The target is a helix-turn-helix transcriptional regulator from Pseudomonadota, or possibly one domain of it. Its site is a mostly helical surface with a short intervening loop, and the binder is an antibody Fv. No experiments were performed: all structures and binding outcomes are computational predictions.

Target sequence: MFEQAGTTFTEFVLEQRLLQARKLLGDPRARTRKISDIAHSSGFSDLSYFNRAFRKRFGATPSELREA

Starting design: VH: QVQLVQSGAEVKKTGSSVKVSCKASGYNFDELNKHWVRQAPGQALEWMGHFLIGFNFIKYNDKFKGRVTLTVDRSMSTAYMELSSLRSEDTAMYYCKTGNVDLDYWGQGTMVTVSS VL: DIVMTQSPDSLAVSLGERATINCKSSQSLFSSDEKANILTWYQQKPGQPPKLLIYWASTRQSGVPDRFSGSGSGTDFTLTISSLQAEDVAVYYCQNTLRSPYTFGQGTKVEIK

Structure prediction before any mutation:
Amino acid sequence: MFEQAGTTFTEFVLEQRLLQARKLLGDPRARTRKISDIAHSSGFSDLSYFNRAFRKRFGATPSELREA
Amino acid sequence: QVQLVQSGAEVKKTGSSVKVSCKASGYNFDELNKHWVRQAPGQALEWMGHFLIGFNFIKYNDKFKGRVTLTVDRSMSTAYMELSSLRSEDTAMYYCKTGNVDLDYWGQGTMVTVSS
Amino acid sequence: DIVMTQSPDSLAVSLGERATINCKSSQSLFSSDEKANILTWYQQKPGQPPKLLIYWASTRQSGVPDRFSGSGSGTDFTLTISSLQAEDVAVYYCQNTLRSPYTFGQGTKVEIK
């Protein structure tokens, strides 16, 4: 599987993917889903890239926000 | 272009409180987190806390033991930092900043002087 | 809390020469989730707020001259100015940006020798 690099995303597409991931993280029905599954269903193939992009956008990693 | 404008300098007595404002423009206020950092004259920078506005989530530096309160007024695009029970060692320049990782925007600073 | 210790406290360097600033953290700043060291460097000139130089230990912020570079991993980090310019006279800070409280080093003052 090819990893998607940040240079292949437009700012708009990246933003929409991150907002979808945030929506899933905040959904009580998705509480038990792995962070990797949320990233994948939001259009990310590289989990470390996802975690870095998410912190850049929102100020914390998905794991940190889920634990809050 | 993002711009952060802070309220003016304050002179306070020990035991009182100060509330510093930080008004944002040029960006969606709800999409930028606010960090508060202070610097006593000639001293190092000190992180006070942050407000993750999009998540309504706040984290404080426990060093301040509940003396810091961070709030926002979305209608005014303004973040506030209130420091209570002021001591002389709270004399410092107080900065708001926004952005995460690679997007750091700083206010001009607010000097707070605490005297007995 | 993660304690950040810089060395030296002050440094005098001739124009055009290399300046080296060290930063040590009391705990590792490596994020396994991000596969990166979450360490930030700032430059602060008198009367100004800090300016971001380096994030993720080694990534230069847009607009920062390439004479500035960051290196290191885990607990040991270095900021290098390869050829000091007059405008580089400032205090430099490292910051733990991995987890709160996001503590700063005590600063390193760089001057022209």
């Amino acid at each position: 599987m090819f990893e998607q690099a940040g240079t292949t995303f437009t700012e708009f597409v990246l933003e929409q993917r991150l907002l979808q991931a945030r929506k899933l993280l905040g959904d009580p029905r998705a509480r038990t889903r792995k962070i990797s599954d949320i990233a994948h269903s939001s259009g990310f193939s590289d989990l470390s890239y996802f975690n870095r992009a998410f912190r850049k956008r929102f100020g914390a990693t998905p794991s940190e926000l889920r634990e809050a | 272009q993002v711009q952060l404008v802070q309220s003016g300098a304050e002179v306070k007595k020990t035991g009182s409180s100060v509330k510093v404002s930080c008004k944002a423009s040029g960006y969606n206020f709800d999409e930028l987190n606010k960090h508060w950092v202070r610097q006593a004259p000639g001293q190092a920078l000190e992180w006070m806390g942050h407000f993750l506005i999009g998540f309504n989530f706040i984290k404080y530096n426990d060093k301040f033991k509940g003396r810091v309160t961070l709030t926002v007024d979305r209608s005014m695009s303004t973040a506030y930092m209130e420091l209570s029970s002021l001591r002389s060692e709270d004399t410092a320049m107080y900065y708001c900043k926004t952005g995460n990782v690679d997007l750091d925007y700083w206010g001009q600073g607010t000097m707070v002087t605490v005297s007995s | 809390d993660i304690v950040m210790t810089q060395s030296p406290d002050s440094l005098a360097v001739s124009l055009g020469e290399r300046a080296t600033i060290n930063c040590k953290s009391s705990q590792s700043l490596f994020s396994s989730d991000e596969k990166a060291n979450i360490l930030t460097w700032y430059q602060q000139k008198p009367g100004q707020p800090p300016k971001l130089l380096i994030y993720w230990a080694s990534t230069r912020q847009s607009g920062v001259p390439d004479r500035f570079s960051g290196s290191g991993s885990g607990t040991d980090f270095t900021l290098t100015i390869s050829s000091l310019q007059a405008e580089d006279v400032a205090v430099y800070y490292c910051q733990n940006t991995l987890r709160s409280p996001y503590t700063f080093g005590q600063g390193t003052k760089v001057e022209i020798k």

The site combines basic residues (R22, R52, R55, K56, R57) with a hydrophobic patch around F58 and L65, beside the G59–T61 loop. Binder residues carry H: for the heavy chain or L: for the light chain, and target residues have no prefix. Numbering is sequential along each chain. Each candidate modifies the running best, initially the starting design.

## Candidate 1

The first candidate is H:G54->L/H:D102->A/L:Y55->F. H:G54 lies near R22 and L:Y55 grazes K56, while H:D102, in CDR-H3, forms a salt bridge with K56. Predicted binding is worse than that of the running best. The leucine packs against R22 and F58, but alanine barely reaches K56. Losing the charge pair plausibly outweighs the added packing, although the three effects cannot be separated.

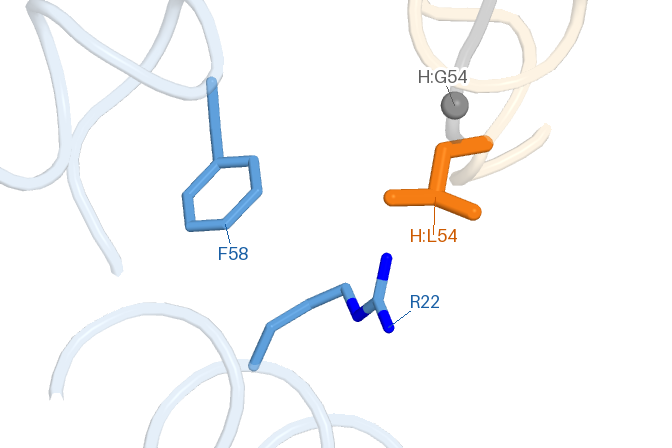
H:G54->L beside R22 and F58, with the old side chain in gray, the new one in orange and target residues in blue. The close-ups each come from a single predicted structure, whose polar contacts are dashed; the discussion ignores those that don't recur across predictions.

## Candidate 2

L:E34->T replaces a CDR-L1 glutamate that lies against N51, R52, R55 and T61, with a backbone hydrogen bond to R52 and a salt bridge to R55. The predicted advantage goes to the running best by a wide margin. The candidate has no reliable bound structure. Threonine is short and neutral, and probably cannot replace a long acidic side chain between two arginines.

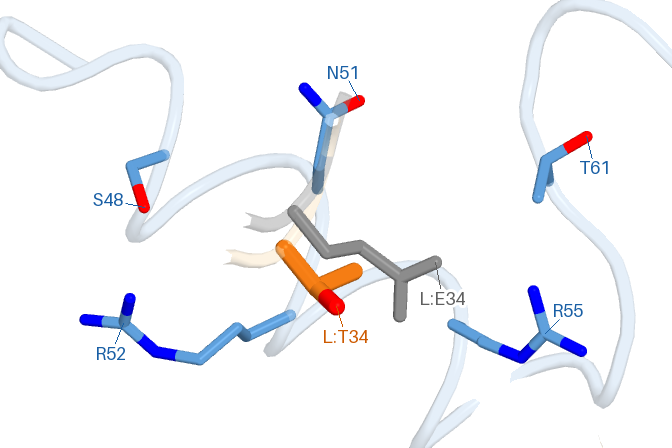
L:E34->T with S48, N51, R52, R55 and T61.

## Candidate 3

H:L52->F enlarges a CDR-H2 residue that lightly touches F58, G59, A60 and L65. In the model, this renders the binder far less sticky toward the target, and its placement becomes uncertain. Light contact need not imply spare room: a rigid ring may crowd the target loop.

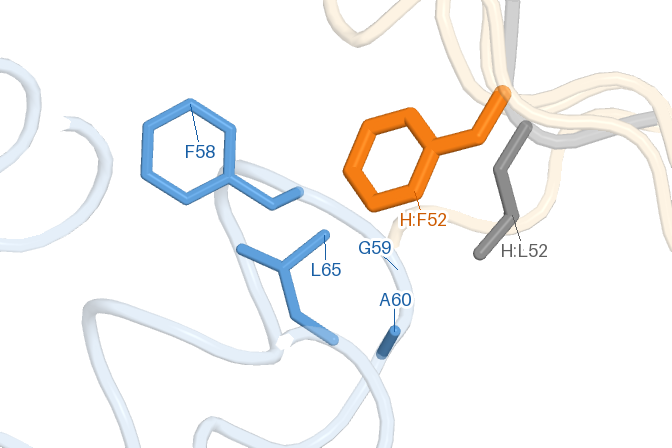
H:L52->F with F58, G59, A60 and L65.

## Candidate 4

In H:G54->Q/H:F57->M/L:T97->Q, the original glycine just reaches R22, the phenylalanine rests on A68 and the threonine grazes R55. Introduced into the running best, these substitutions produce a predicted gain in binding, and all three are carried forward.

H:Q54 hydrogen-bonds to R22 and packs on F58, while the other two keep their predecessors' contacts. Glutamine suits this spot because its amide can accept a hydrogen bond from arginine while its methylenes lie against a ring. It is the likeliest contributor, though it is not tested alone. The gain comes despite a lost backbone hydrogen bond between L:L98 and R55.

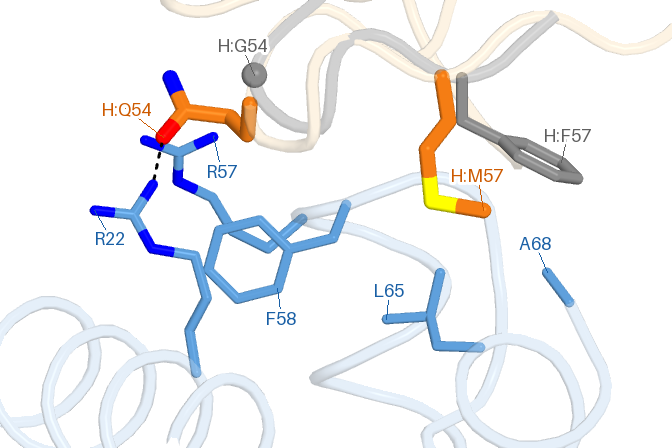
H:G54->Q/H:F57->M with R22, R57, F58, L65 and A68.

## Candidate 5

H:K34->V/H:Q54->G/H:N56->D/H:M57->F reverses two recent substitutions, at residues contacting R22, F58 and A68, and alters two residues with no stable target contact. Computationally, this candidate binds very unfavorably compared with the running best.

Glycine gives up the R22 hydrogen bond and F58 packing, and H:N100 stops packing on K56 and G59. New polar contacts to R57 and K56 apparently do not compensate. The result is consistent with a useful H:Q54, but the noncontacting substitutions may also disturb the binder's loops.

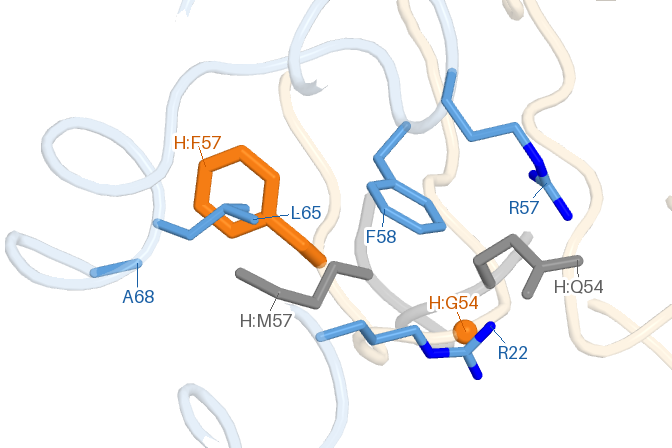
H:Q54->G/H:M57->F with R22, R57, F58, L65 and A68.

## Candidate 6

H:F55->Y adds a hydroxyl to a CDR-H2 ring seated against R22, F54, F58 and L65. According to the prediction, the binder becomes much worse at holding the target. Tyrosine keeps R22 and L65 but loses both target phenylalanines, and H:Q54 also leaves F58. The hydrophobic patch probably accommodates the extra polar group poorly.

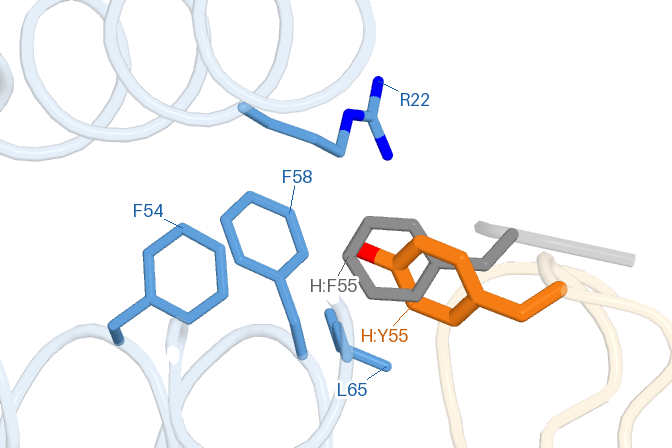
H:F55->Y with R22, F54, F58 and L65.

## Candidate 7

L:E34->S returns to the glutamate that pairs with R55 and packs along N51, R52 and T61. Modelled binding is worse than that of the running best. Serine retains only the backbone hydrogen bond to R52, which suggests that the glutamate side chain itself matters. Unlike threonine, serine still gives a credible complex, perhaps because it is unbranched, although the two are tested in different backgrounds.

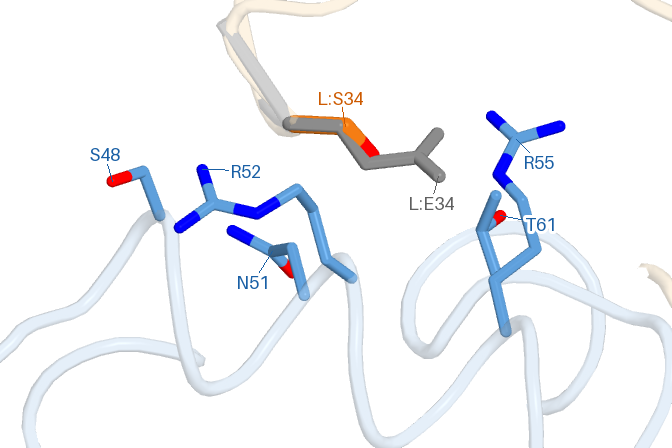
L:E34->S with S48, N51, R52, R55 and T61.

## Candidate 8

L:Y55->F removes the hydroxyl from a framework residue at the fringe of K56. The predicted comparison with the running best is about a tie, and the substitution is not retained. Phenylalanine makes no persistent target contact, and L:W56 stops packing on K56. The hydroxyl seems dispensable, making it an unlikely cause of the first candidate's loss.

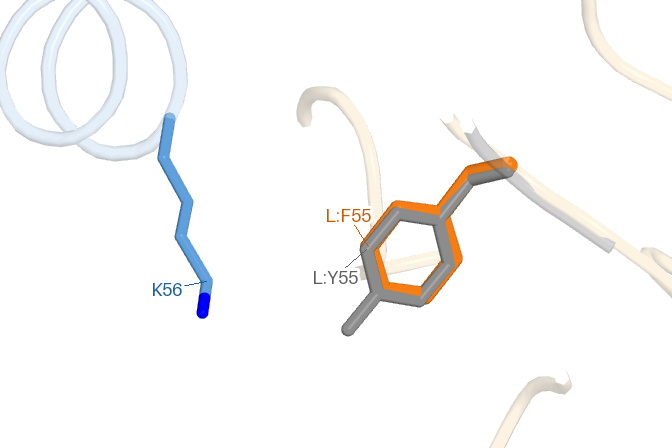
L:Y55->F beside K56.

## Candidate 9

H:L52->F/H:I53->P/H:Q54->L/L:Q97->S rewrites three consecutive CDR-H2 residues and one in CDR-L3. H:L52 rests on G59, H:I53 has no regular target partner, H:Q54 engages R22 and F58, and L:Q97 brushes R55. The model makes this binder far less sticky and yields no dependable complex. H:L52->F is already damaging alone and may suffice here, though proline could also distort the loop and leucine lacks glutamine's amide.

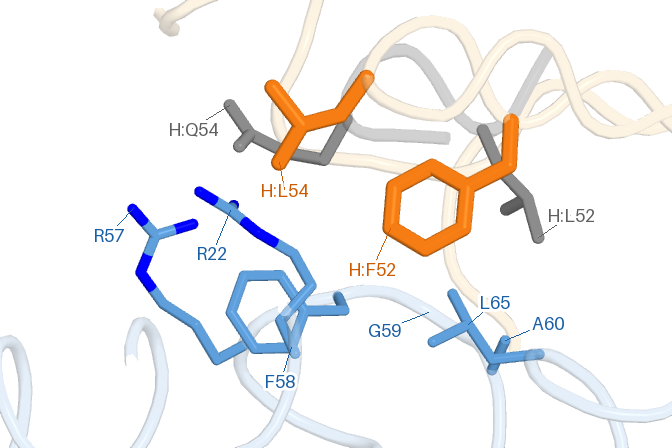
H:L52->F/H:Q54->L with R22, R57, F58, G59, A60 and L65.

## Candidate 10

H:F55->E/H:D102->S/L:L98->I alters the ring on the hydrophobic patch, the salt-bridge partner of K56, and a leucine that skims R55 and E64. Together they produce a large predicted loss in binding, with no trustworthy binding geometry. Placing a charge against F58 and L65 and removing the one that pairs with K56 are both plausible causes.

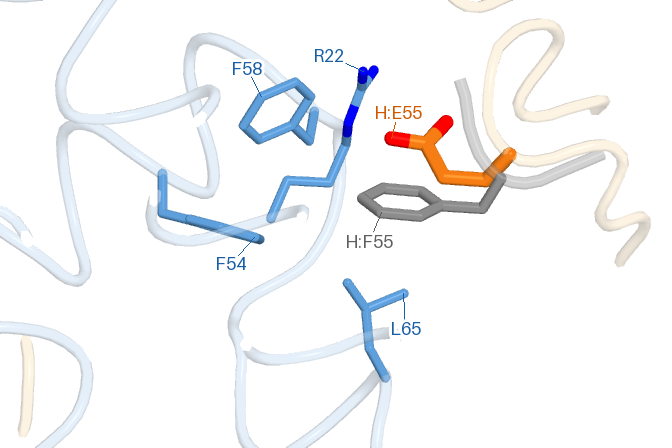
H:F55->E, overlaid on the earlier design's pose, with R22, F54, F58 and L65.

## Candidate 11

The next candidate is H:N28->D/H:F55->L/H:L103->V/L:A36->V. H:F55 packs on R22, F54, F58 and L65, L:A36 barely reaches R52, and the other two make no lasting target contact. Computationally, it binds favorably compared with the running best, and all four substitutions are kept.

H:L55 loses F54 but still packs on R22, F58 and L65, so the patch does not appear to require an aromatic partner. L:V36 now packs on R52, probably because its added methyl groups reach the arginine side chain. No single substitution can be given the credit.

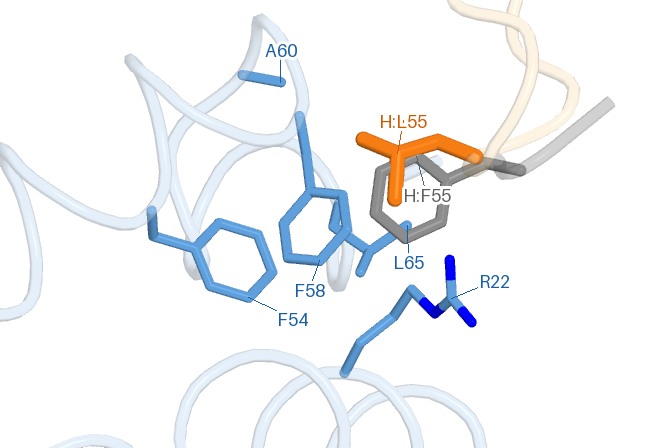
H:F55->L with R22, F54, F58, A60 and L65.

## Candidate 12

H:L52->K/L:E34->K/L:Y55->L changes the leucine on G59, the glutamate paired with R55, and the tyrosine near K56. According to the prediction, the binder becomes far worse at holding the target, and no convincing complex emerges. Lysine at L:34 would face R52 and R55 with like charge, while lysine at H:52 would bring a charge to a nonpolar contact. Either could explain the loss.

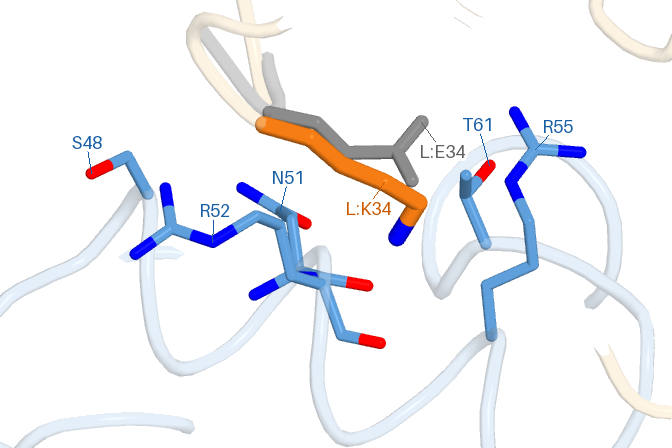
L:E34->K, overlaid on the earlier design's pose, with S48, N51, R52, R55 and T61.

## Candidate 13

H:L52->I exchanges the leucine resting on G59 for its isomer. Predicted binding is better than that of the running best, and the substitution is carried forward.

Isoleucine itself only grazes G59 and A60, but its neighbors rearrange. H:N33 moves its hydrogen bond from the backbone of F58 to that of G59 and packs there. H:L55 leaves R22 and gains A60, while H:Q54 loses a hydrogen bond to R57. The benefit is probably indirect, with the different branching letting nearby residues settle against the target loop.

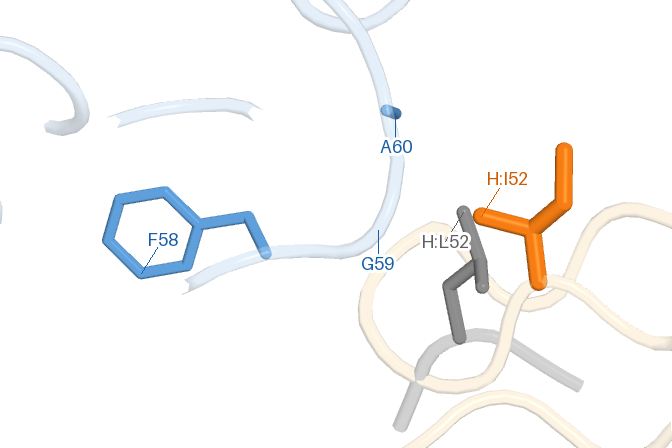
H:L52->I with F58, G59 and A60.

## Candidate 14

H:N33->D replaces the CDR-H1 amide that packs on G59 and hydrogen-bonds to its backbone. The computed advantage lies with the running best. Aspartate barely contacts G59, H:E31 loses a salt bridge with R57, and H:L55 shifts from A60 and E64 back toward R22. Asparagine can donate a hydrogen bond to a backbone carbonyl whereas aspartate cannot, which may explain why an acid is unhelpful here despite the basic site.

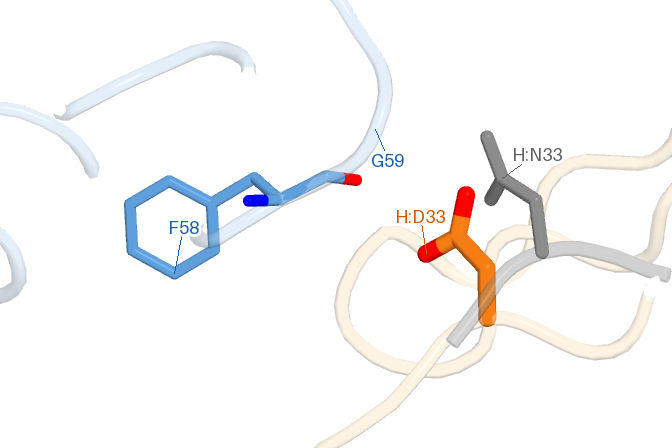
H:N33->D with F58 and G59.

## Candidate 15

H:L55->S/H:D102->V/L:Y55->V affects the leucine now packed on A60, E64, L65 and A68, the aspartate paired with K56, and the tyrosine beside that lysine. In the model, the binder becomes much less sticky. Serine keeps only L65 and A68, H:V102 touches K56 without a salt bridge, and L:V55 is out of steady contact. Reduced nonpolar coverage and the missing charge pair probably both contribute.

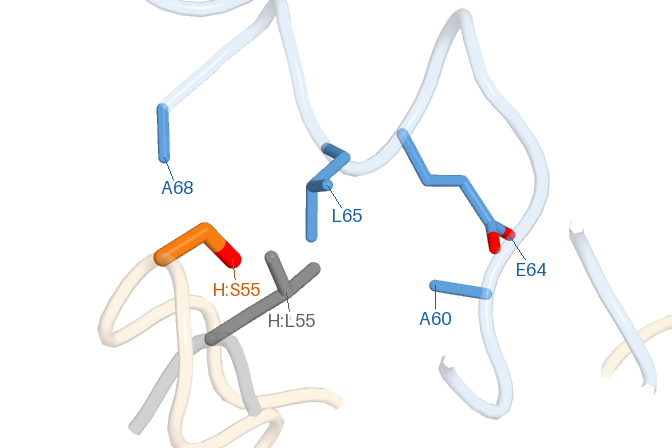
H:L55->S with A60, E64, L65 and A68.

## Candidate 16

H:K59->H/H:D102->Y/L:K35->N replaces the salt-bridge partners of E64 and K56, along with a lysine that lies on S48. The combination produces a large predicted loss in binding. Histidine makes no stable contact, tyrosine only packs on K56, and asparagine merely brushes S48 and R52. Both salt bridges disappear, suggesting that bulk against K56 is no replacement for complementary charges.

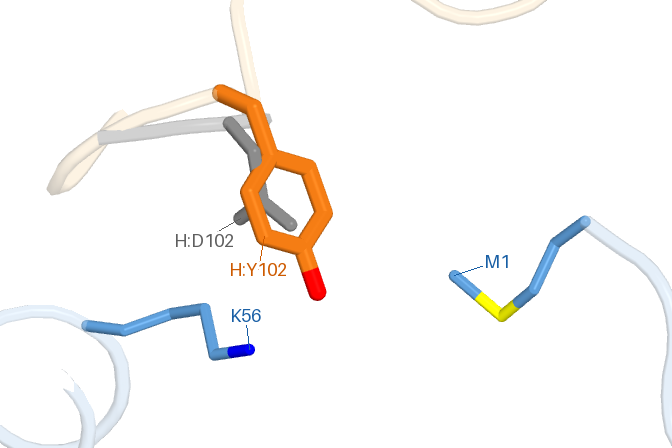
H:D102->Y with M1 and K56.

## Candidate 17

In H:I52->L/H:Q54->P/H:L55->F/L:T59->N, the outgoing isoleucine borders G59 and A60, the glutamine engages R22 and F58, and the leucine spans A60, E64, L65 and A68. The threonine has no steady target contact. Computationally, this candidate binds unfavorably compared with the running best.

H:L52 and H:F55 regain their earlier packing, but H:N33 loses its hold on G59, consistent with an indirect role for isoleucine. Proline touches F58 without either of glutamine's hydrogen bonds to R22. The restored hydrophobic contacts apparently do not offset these losses.

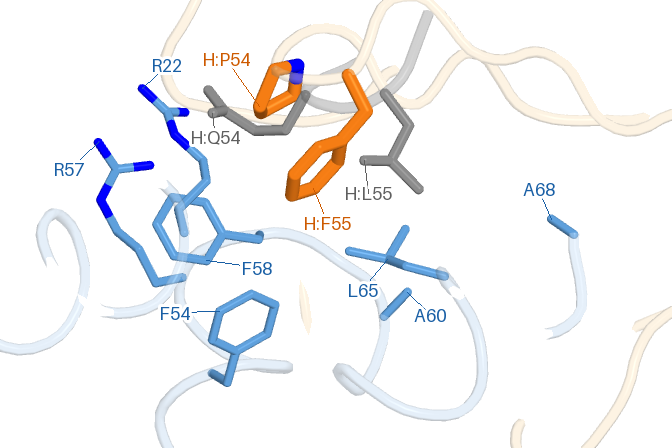
H:L55->F/H:Q54->P with R22, F54, R57, F58, A60, L65 and A68.

## The resulting design and its interface

Candidate 13 is the best design overall. It carries H:N28->D/H:L52->I/H:G54->Q/H:F55->L/H:F57->M/H:L103->V/L:A36->V/L:T97->Q, has a confidently modelled interface, and is predicted to bind far better than the starting design.

Final design: VH: QVQLVQSGAEVKKTGSSVKVSCKASGYDFDELNKHWVRQAPGQALEWMGHFIIQLNMIKYNDKFKGRVTLTVDRSMSTAYMELSSLRSEDTAMYYCKTGNVDVDYWGQGTMVTVSS VL: DIVMTQSPDSLAVSLGERATINCKSSQSLFSSDEKVNILTWYQQKPGQPPKLLIYWASTRQSGVPDRFSGSGSGTDFTLTISSLQAEDVAVYYCQNQLRSPYTFGQGTKVEIK

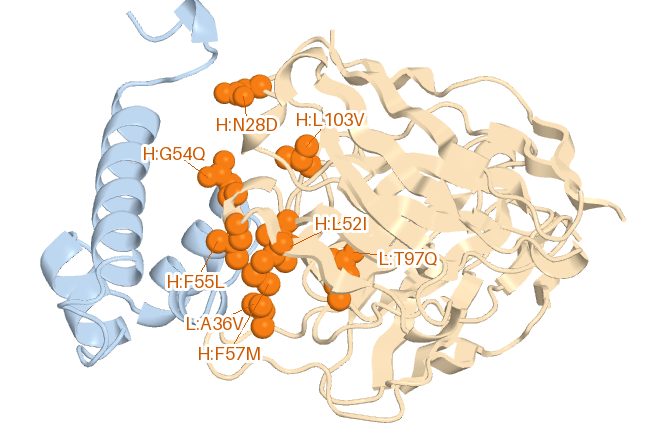
The whole final complex, with the target in pale blue, the binder in pale orange and side chains that differ from the start as orange spheres.

The predictions favor acidic side chains placed opposite the target's basic residues. The clearest case is L:E34 against R52 and R55, where shorter neutral residues are disfavored. H:D102 pairs with K56, and every candidate replacing it fares worse, though always alongside other substitutions. H:E31 with R57 and H:K59 with E64 complete the charge pairs, while H:N100, H:V101, L:V36 and L:W56 pack along the same basic helix.

Around the loop and hydrophobic patch, the predictions favor moderately sized aliphatic residues and neutral amides: isoleucine at H:52, leucine at H:55, asparagine at H:33 for the G59 backbone, and glutamine at H:54 for R22 and F58. They argue against phenylalanine at H:52, tyrosine at H:55 and aspartate at H:33. On the less direct evidence of combined substitutions, they also discourage small polar or charged residues at H:55 and a positive charge at L:34.